# Substitutions in a nanobody directed at a bacterial nucleoid-associated protein

The target is the bacterial nucleoid-associated protein SAMN05660299_01845.

Target sequence: MFGGNMQGMMKKVQKMQKEMQKMQEDLKTRTVEATVGGGVLTIVMNGEKKVESVHIDPSIIDPEDVDMLEDLVVAAVNEANQKVDDMMAQEMGKITGGMKLPGMF

Starting nanobody, numbered sequentially along the chain: EVQLLESGGGEVQPGGSLRLSCAASGFTISSYWMSWYRQAPGKQREWVSVIHKRGKTFYAESVKGRFTISRDNAKNTLYLQMSSLRAEDTAVYYCARWDPRAAADDFDSWGQGTLVTVKP

Predicted complex (target, then binder):
Amino acid sequence: MFGGNMQGMMKKVQKMQKEMQKMQEDLKTRTVEATVGGGVLTIVMNGEKKVESVHIDPSIIDPEDVDMLEDLVVAAVNEANQKVDDMMAQEMGKITGGMKLPGMF
Amino acid sequence: EVQLLESGGGEVQPGGSLRLSCAASGFTISSYWMSWYRQAPGKQREWVSVIHKRGKTFYAESVKGRFTISRDNAKNTLYLQMSSLRAEDTAVYYCARWDPRAAADDFDSWGQGTLVTVKP
């Protein structure tokens, strides 16, 4: 409904923006855990995409095969980033009801 | 050009065994990380196992001790030996060339997979 409902739409957008800001603040301390290689490397990342901890099983530390560890680290960081993105998308969908808003994407 | 063709799926009793095969063409499997994934109905695809270029293997916790990934470089073929199968192992199994820099859910280039059904 355009025209006569413009003020109502703007109020709804402003409320959603405030709810999204609160949700984002709450998610800053929530964490995800990404494991690769069946637990030989684990990364804990928070909603700000800061790494809070890394655990590396000594069995994957091999000076003659450093690229194996490098690949596992890349995979774990990328998986953790994806999990944070998924968490944020799920929580944003709850606030918007699945509706896409201008400037909110 | 890159093609992966899974086979060896079927119906099996709980506690049974199956061996899955993945014939690769267009690249040499020993030059890459090679992996198995599975997707149960209504669920997201999950990682199962991977074999490193130099042969070291890794497994998801849910399959450790029951599944064994291996390869035959002469046949350019990846294998997954599954034993002690359970109902929760029922899924379509996919093989993939694993790239640590790629998105985890990019599987639409891997073909149809092979269905494993563990009878209740």
């Amino acid at each position: 409904m355009f025209g006569g409902n413009m003020q109502g739409m703007m109020k709804k957008v402003q409320k959603m923006q405030k709810e999204m800001q609160k949700m984002q603040e709450d998610l800053k301390t929530r964490t995800v855990e990404a494991t690769v290689g069946g637990g030989v490397l684990t990364i804990v990342m928070n909603g700000e995409k800061k790494v809070e901890s890394v655990h590396i099983d000594p069995s994957i530390i091999d000076p003659e095969d450093v690229d194996m560890l490098e690949d596992l680290v890349v995979a774990a960081v990328n998986e953790a980033n994806q999990k944070v993105d998924d968490m944020m998308a799920q929580e944003m969908g709850k606030i918007t009801g699945g509706m896409k808003l201008p400037g909110m994407f | 050009e890159v093609q992966l063709l899974e086979s060896g799926g079927g119906e099996v009793q709980p506690g049974g065994s199956l061996r899955l095969s993945c014939a690769a063409s267009g690249f040499t499997i020993s030059s890459y990380w090679m992996s198995w994934y599975r997707q149960a109905p209504g669920k997201q695809r999950e990682w199962v196992s991977v074999i490193h270029k130099r042969g070291k293997t890794f497994y998801a916790e849910s399959v450790k001790g029951r599944f064994t990934i291996s390869r035959d470089n002469a046949k350019n073929t990846l294998y997954l030996q599954m034993s002690s199968l359970r109902a929760e192992d029922t899924a379509v199994y996919y093989c993939a060339r694993w790239d640590p820099r790629a998105a985890a859910d990019d599987f639409d280039s891997w073909g149809q997979g092979t269905l494993v059904t563990v009878k209740p």

All structures and changes in binding are computed predictions, and none has been checked by experiment.

Mutant 1. The nanobody with p.His52Phe + p.Ala104Gly + p.Phe107Arg ranks better than the start and becomes the running best. In CDR2, Phe52 keeps histidine's contact with target Met68 and also reaches Leu72. In CDR3, Arg107 forms a salt bridge with target Glu79 where phenylalanine had no lasting partner, while Gly104 makes no stable contact. These gains plausibly outweigh losses that include the Trp33 hydrogen bond to target Asp71, though no single substitution can be credited.

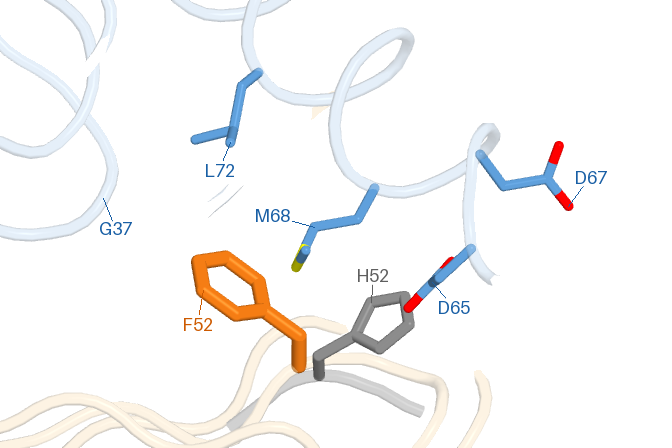
Binder p.His52Phe near target Met68 and Leu72, with the old side chain in gray, the new one in orange and target residues in blue. These views use one predicted model apiece and draw its polar contacts as dashes; the description keeps to bonds found in a majority of the models.

Mutant 2. The combination p.Trp33Tyr + p.Val50Ala + p.Phe52Tyr + p.Phe58Lys is predicted to bind far worse. In the running best, Trp33 of CDR1 lies against target Asp71, Leu72 and Ala75, while Phe52 and Phe58 cover largely nonpolar patches. The mutant cannot be placed reliably, so its contacts are unknown. Shrinking the tryptophan and adding polar groups may remove too much packing at once.

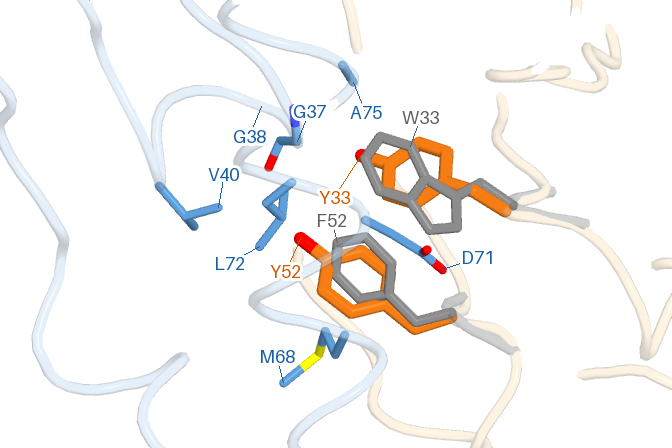
Binder p.Trp33Tyr + p.Phe52Tyr, overlaid on the earlier pose, near target Met68, Asp71, Leu72 and Ala75.

Mutant 3. With p.Phe58His + p.Arg101Pro + p.Arg107Asp, the design ranks far worse, and no dependable binding geometry emerges. Binder Arg101 and Arg107 had paired with target Asp71 and Glu79, respectively. Proline cannot form a salt bridge and aspartate would repel an acidic partner, so lost charge pairing is a likely contributor.

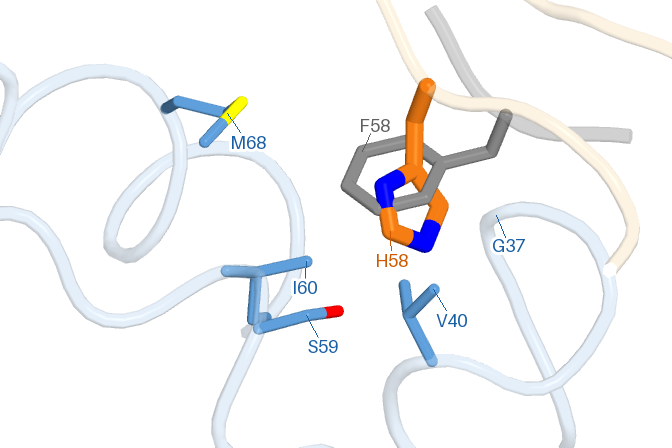
Binder p.Phe58His beside target Val40, Ser59 and Ile60.

Mutant 4. Introducing p.Phe52Tyr + p.Arg54Ala + p.Phe58Ile is predicted to weaken binding greatly. Beforehand, Phe52 touches target Met68 and Leu72, Arg54 rests on target Asp65, and Phe58 covers target Val40, Ser59 and Ile60. The new arrangement is too uncertain to read, but CDR2 may cope poorly with losing a positive charge while its nonpolar face is reshaped.

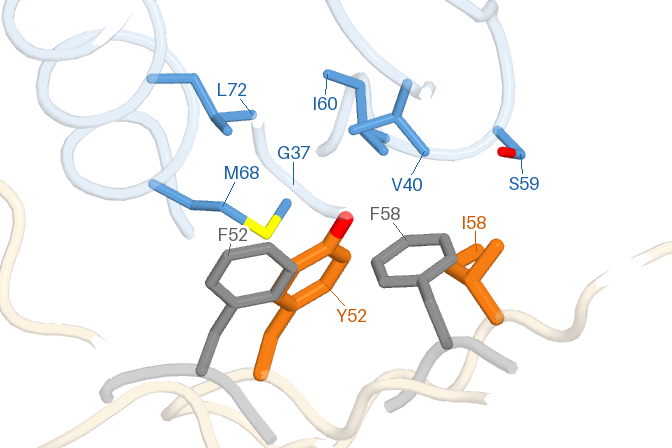
Binder p.Phe52Tyr + p.Phe58Ile with target Val40, Ile60, Met68 and Leu72.

Mutant 5. The single substitution p.Pro100Ile underperforms the running best in silico. Isoleucine retains proline's contact with target Asp71 and adds Ala75, but neighboring binder Arg101 loses its packing on target Val74. A local gain can thus come with a cost next door. Proline also restricts the backbone, and may help hold CDR3 in shape in this background.

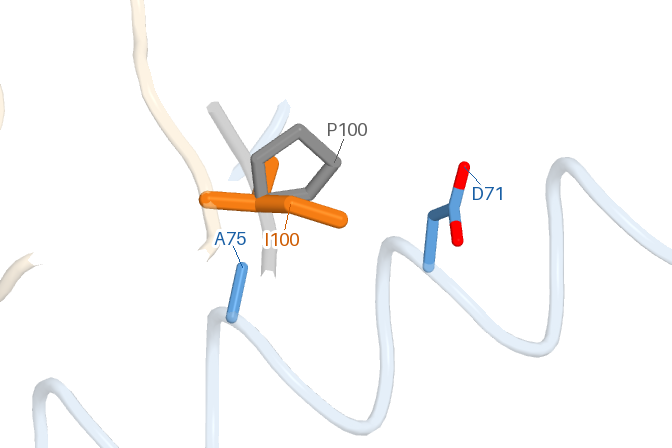
Binder p.Pro100Ile next to target Asp71 and Ala75.

Mutant 6. A nanobody carrying p.Phe52His + p.Lys53Asn + p.Lys56Gln + p.Phe58Ile is expected to be a much weaker binder. In the running best, Lys53 pairs with target Asp71, while Lys56 hydrogen-bonds to the backbone of target Ser59 and leans on Met68. No trustworthy complex is obtained for the mutant. Removing positive charges from a loop that faces acidic residues probably hurts, as may undoing the Phe52 packing.

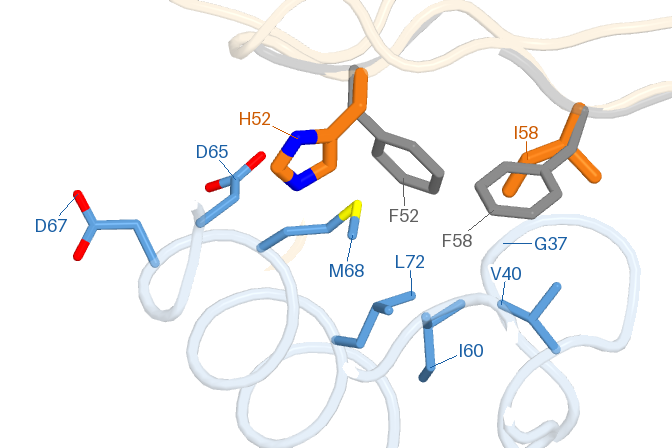
Binder p.Phe52His + p.Phe58Ile, superimposed on the earlier pose, with target Val40, Ile60, Met68 and Leu72.

Mutant 7. On its own, p.Ala103Gly ranks worse. Neither alanine nor glycine holds a contact with the target, so the effect is presumably indirect, perhaps through loop flexibility. Binder Trp98 and Pro100 gain packing on target Ala75, while Arg101 slips off target Val74, a trade resembling that in mutant 5.

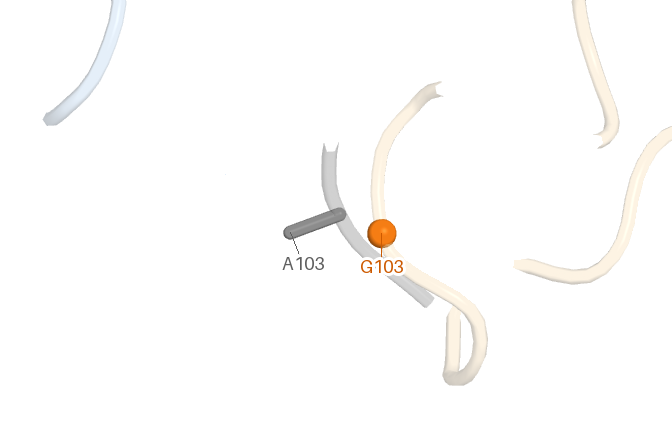
Binder p.Ala103Gly, with no target residue near enough to be drawn.

Mutant 8. The substitution p.Phe58Asn is predicted to strengthen binding, and this design replaces mutant 1 as the running best. The aromatic ring had packed against target Val40, Ser59 and Ile60; the small amide instead hydrogen-bonds to the backbone of target Gly37 and Gly38. Binder Phe52 also exchanges target Leu72 for Gly37. Glycines leave their backbone accessible, so this target loop appears to suit a short, well-placed polar side chain more than a hydrophobic cover.

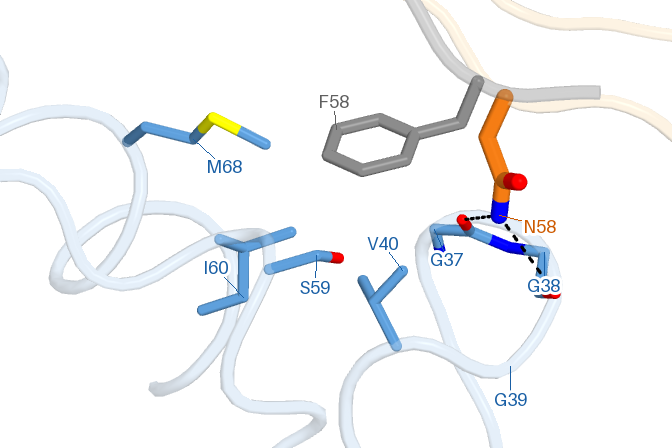
Binder p.Phe58Asn beside target Gly37, Gly38, Val40 and Ile60.

Mutant 9. Together, p.Arg54Lys + p.Arg101Tyr + p.Ala102Leu give a design predicted to bind worse. In the new running best, Arg101 forms salt bridges with target Asp67, Glu70 and Asp71. Tyrosine still touches target Val74 and hydrogen-bonds to Asp71, but offers this acidic cluster no charge, which may explain the decline. Lys54 also lacks arginine's hydrogen bond to the target Glu64 backbone, and Leu102 finds no steady partner.

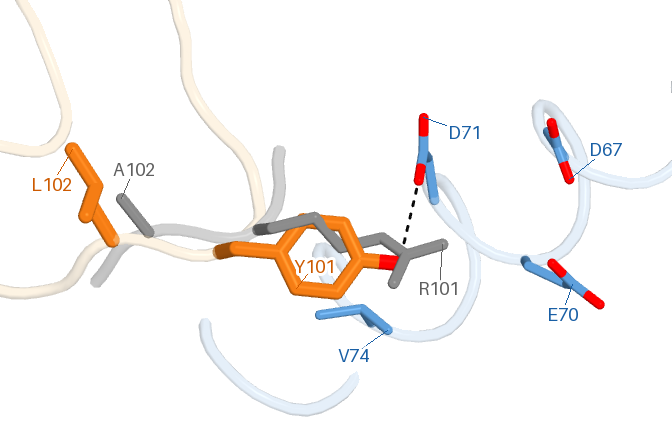
Binder p.Arg101Tyr + p.Ala102Leu with target Asp67, Glu70, Asp71 and Val74.

Mutant 10. The set p.Lys53Val + p.Arg54Gly + p.Lys56Glu + p.Arg101Trp underperforms severely in silico. Every replaced residue is basic, and Lys53 and Arg101 had both formed salt bridges with target Asp71. The mutant's placement is unresolved, but so large a shift toward negative charge would be expected to clash with this acidic surface.

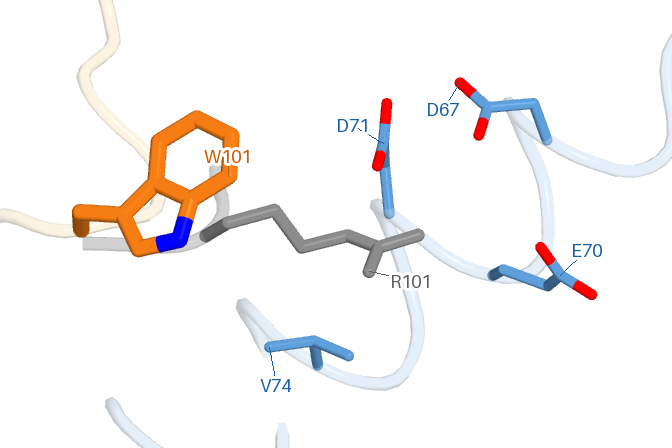
Binder p.Arg101Trp, overlaid on the earlier pose, near target Asp67, Glu70, Asp71 and Val74.

Mutant 11. Combining p.Phe52Met + p.Arg101Lys + p.Arg107Lys is predicted to weaken binding sharply. Charge is preserved, yet no convincing complex results. The arginines had engaged the target's helical acids, and lysine may fail to reproduce their reach and broad hydrogen-bonding group. Losing the Phe52 ring against target Gly37 and Met68 could equally be responsible.

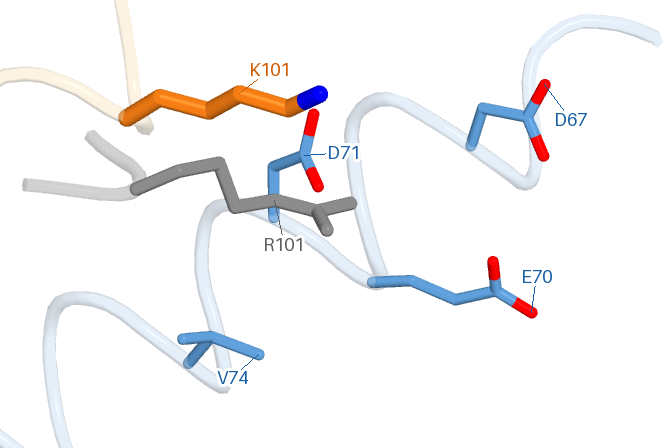
Binder p.Arg101Lys with target Asp67, Glu70, Asp71 and Val74.

Mutant 12. The design with p.Trp33Lys + p.Phe52Met + p.Arg54His ranks far worse, and its contacts cannot be assigned with confidence. Lysine would bring a charge to the spot where Trp33 covers nonpolar target Leu72 and Ala75. As in mutant 2, this suggests a role for tryptophan's broad ring, although Phe52 changes in both cases and the effects cannot be separated.

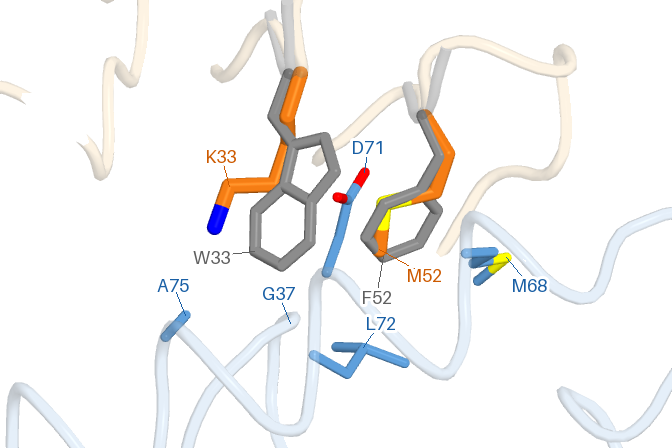
Binder p.Trp33Lys + p.Phe52Met, superimposed on the earlier pose, near target Met68, Asp71, Leu72 and Ala75.

Mutant 13. Tried with Asn58 in place, p.Pro100Ile is predicted to bind worse than the running best. Where proline touches only target Asp71, isoleucine also reaches Val74 and Ala75, and its backbone hydrogen-bonds to target Asn78. However, binder Arg101 stops packing on target Asp71 and Val74. The neighboring side chains may be competing for the same stretch of helix.

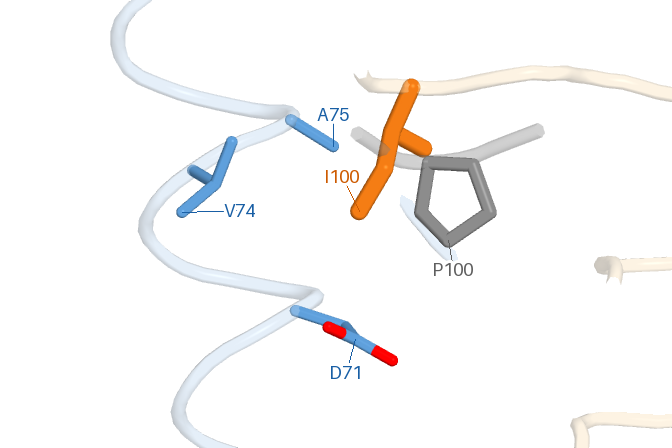
Binder p.Pro100Ile beside target Asp71, Val74 and Ala75.

Mutant 14. With p.Val50Asn + p.Pro100Thr + p.Arg101Tyr, the nanobody is expected to be a weaker binder. Asn50 hydrogen-bonds to the backbone of target Gly37, which valine only grazed, but Asn58 loses its bond to target Gly38. Thr100 contacts target Ala75 and Asn78 in place of Asp71, and Tyr101 keeps only target Val74. The new contacts apparently do not repay the losses, which include the Arg101 salt bridges.

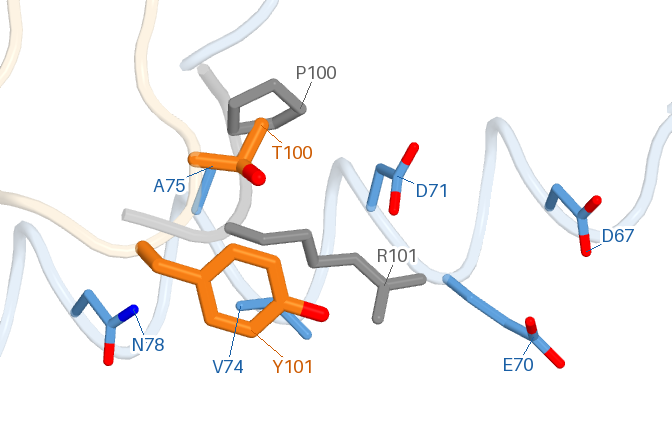
Binder p.Pro100Thr + p.Arg101Tyr with target Asp71, Val74, Ala75 and Asn78.

Mutant 15. The combination p.Asn58Phe + p.Arg101Tyr + p.Gly104Ser ranks far worse. Phe58 packs against target Ser59, Ile60 and Met68 at the expense of the hydrogen bonds to the glycine loop. Tyr101 hydrogen-bonds to target Asp71 without replacing the salt bridges, and Ser104 adds a hydrogen bond to target Gln82. Reversing the gain of mutant 8 probably compounds the loss of arginine.

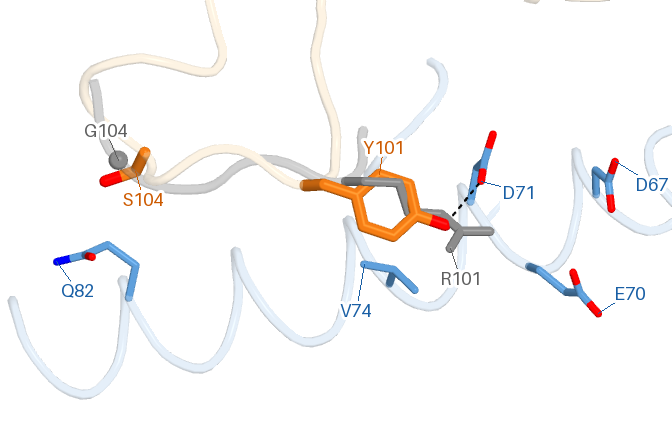
Binder p.Arg101Tyr + p.Gly104Ser with target Asp67, Glu70, Asp71, Val74 and Gln82.

Mutant 16. Making p.Asn58Leu + p.Arg101Tyr + p.Asp108Ser is predicted to weaken binding by a wide margin. Leu58 touches target Val40, Tyr101 again forgoes the salt bridges, and binder position 108 has no lasting contact before or after. Leucine is close to asparagine in shape but its side chain cannot hydrogen-bond, which fits the idea that the amide matters at position 58.

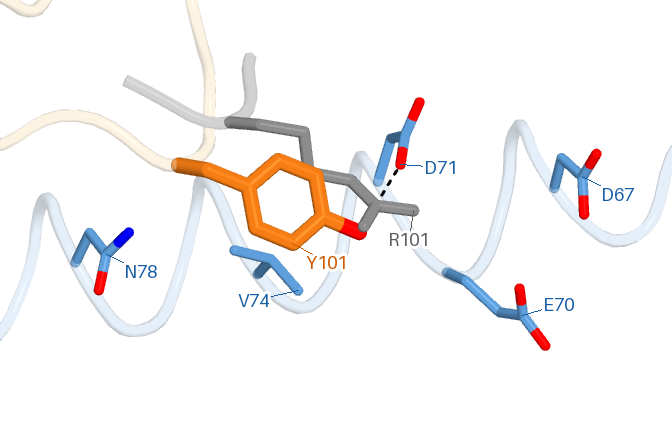
Binder p.Arg101Tyr near target Asp67, Glu70, Asp71, Val74 and Asn78.

Mutant 17. A design bearing p.Asn58Leu + p.Arg101Tyr + p.Arg107Phe underperforms heavily in silico. Leu58 and Tyr101 merely rest on target Val40 and Val74, respectively, while Phe107 gives up the salt bridge to target Glu79 and finds nothing stable in return. Nonpolar contact seems a poor replacement for the polar interactions at these positions.

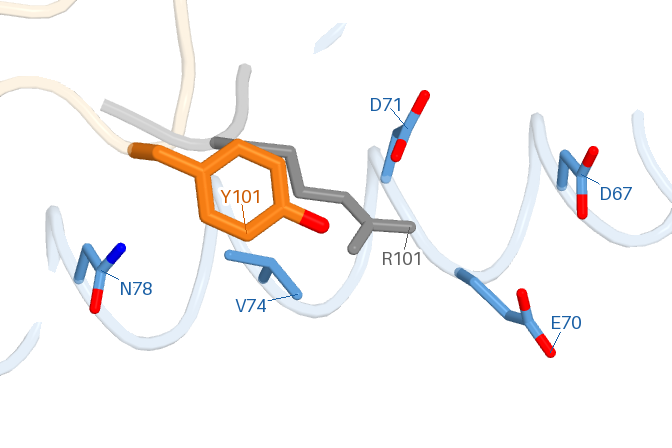
Binder p.Arg101Tyr alongside target Asp67, Glu70, Asp71, Val74 and Asn78.

Mutant 18. The set p.Arg54Lys + p.Trp98Glu + p.Ala103Gly + p.Asp108Tyr outperforms mutant 8 in silico and is carried forward as the running best. Like arginine, Lys54 hydrogen-bonds to the backbone of target Glu64 and lies against Asp65. The other substituted positions have no persistent target contact in either design, so the contacts do not explain the gain. The set includes p.Ala103Gly, which ranks worse alone in an earlier background.

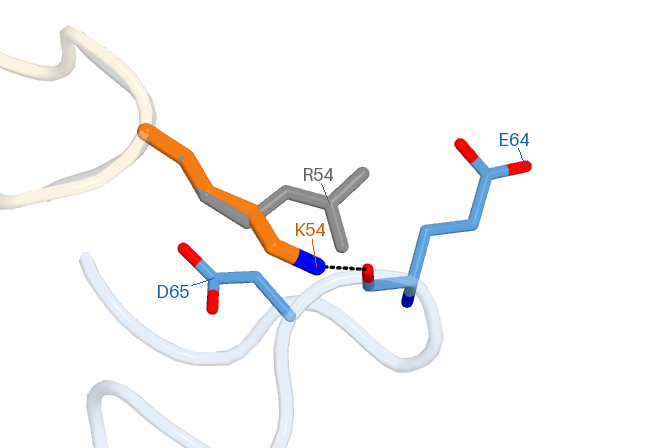
Binder p.Arg54Lys next to target Glu64 and Asp65.

Mutant 19. Adding p.Pro100Ile + p.Ala102Leu + p.Asp105Ser is predicted to strengthen binding and gives a new running best. Ile100 extends from target Asp71 to Val74 and Ala75, with a backbone hydrogen bond to Asn78. Leu102 only brushes target Asn78, and Ser105 has no steady partner. Binder Trp33 gains target Val36, while Lys54 leaves target Glu64 and Asp65. Unlike in mutants 5 and 13, Arg101 packing is lost only at target Asp71. The accompanying substitutions, or those inherited from mutant 18, may help the loop accommodate isoleucine.

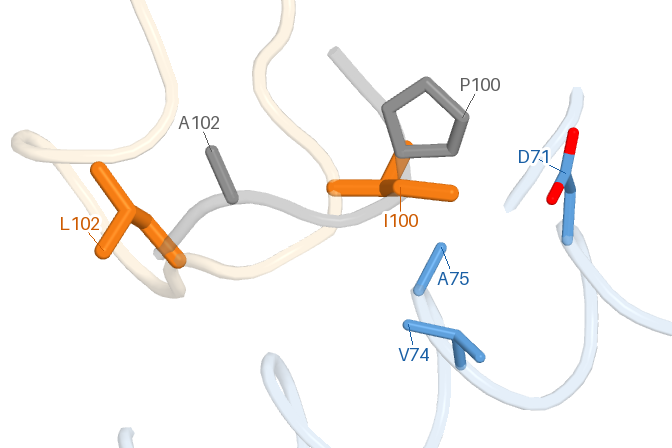
Binder p.Pro100Ile + p.Ala102Leu with target Asp71, Val74 and Ala75.

The best design overall is mutant 19, which accumulates the substitutions of mutants 1, 8, 18 and 19. It ranks far better than the starting nanobody, and its interface is predicted with confidence.

Final sequence: EVQLLESGGGEVQPGGSLRLSCAASGFTISSYWMSWYRQAPGKQREWVSVIFKKGKTNYAESVKGRFTISRDNAKNTLYLQMSSLRAEDTAVYYCAREDIRLGGSDRYSWGQGTLVTVKP

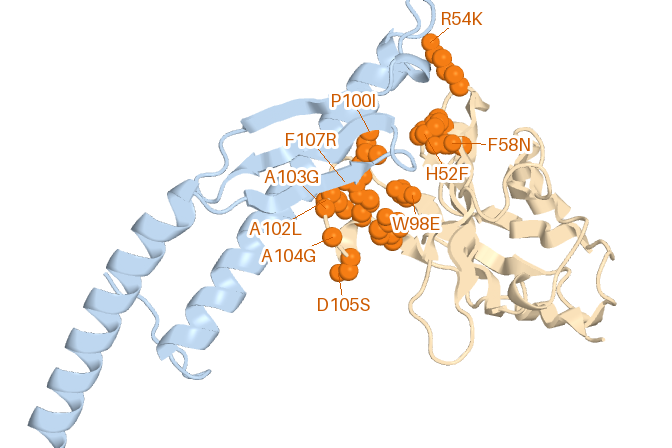
The whole final complex, with the target in pale blue, the binder in pale orange and side chains that differ from the start as orange spheres.

Against this target, the predictions favor a nonpolar center flanked by positive charge. In the final model, binder Trp33 spans target Val36, Gly37, Asp71, Leu72 and Ala75, Phe52 covers target Gly37 and Met68, and framework Trp47 rests on target Gly38. Every mutant replacing Trp33 or Phe52 ranks far worse, though always with other substitutions present. At binder position 58 the predictions favor asparagine, which hydrogen-bonds to the target's glycine loop and is the only gain traced to a single substitution.

Around that center, basic side chains are favored. Binder Lys53 pairs with target Asp71, Lys54 with target Asp67, Lys56 with target Asp62 and Asp65, and Arg107 with target Glu79. Position 54 accepts either lysine or arginine. Arginine is also preferred at 101, since every mutant replacing it ranks lower. Its earlier salt bridges may not be the whole reason, because the final model shows only a bond from its backbone to target Asn78.

The predictions argue against stripping these positive charges, putting acids in their place, or exchanging Asn58 for a hydrophobic residue. Isoleucine at binder position 100, against target Val74 and Ala75, is favored only alongside other changes, so added packing in CDR3 is best judged together with its effect on the rest of the loop.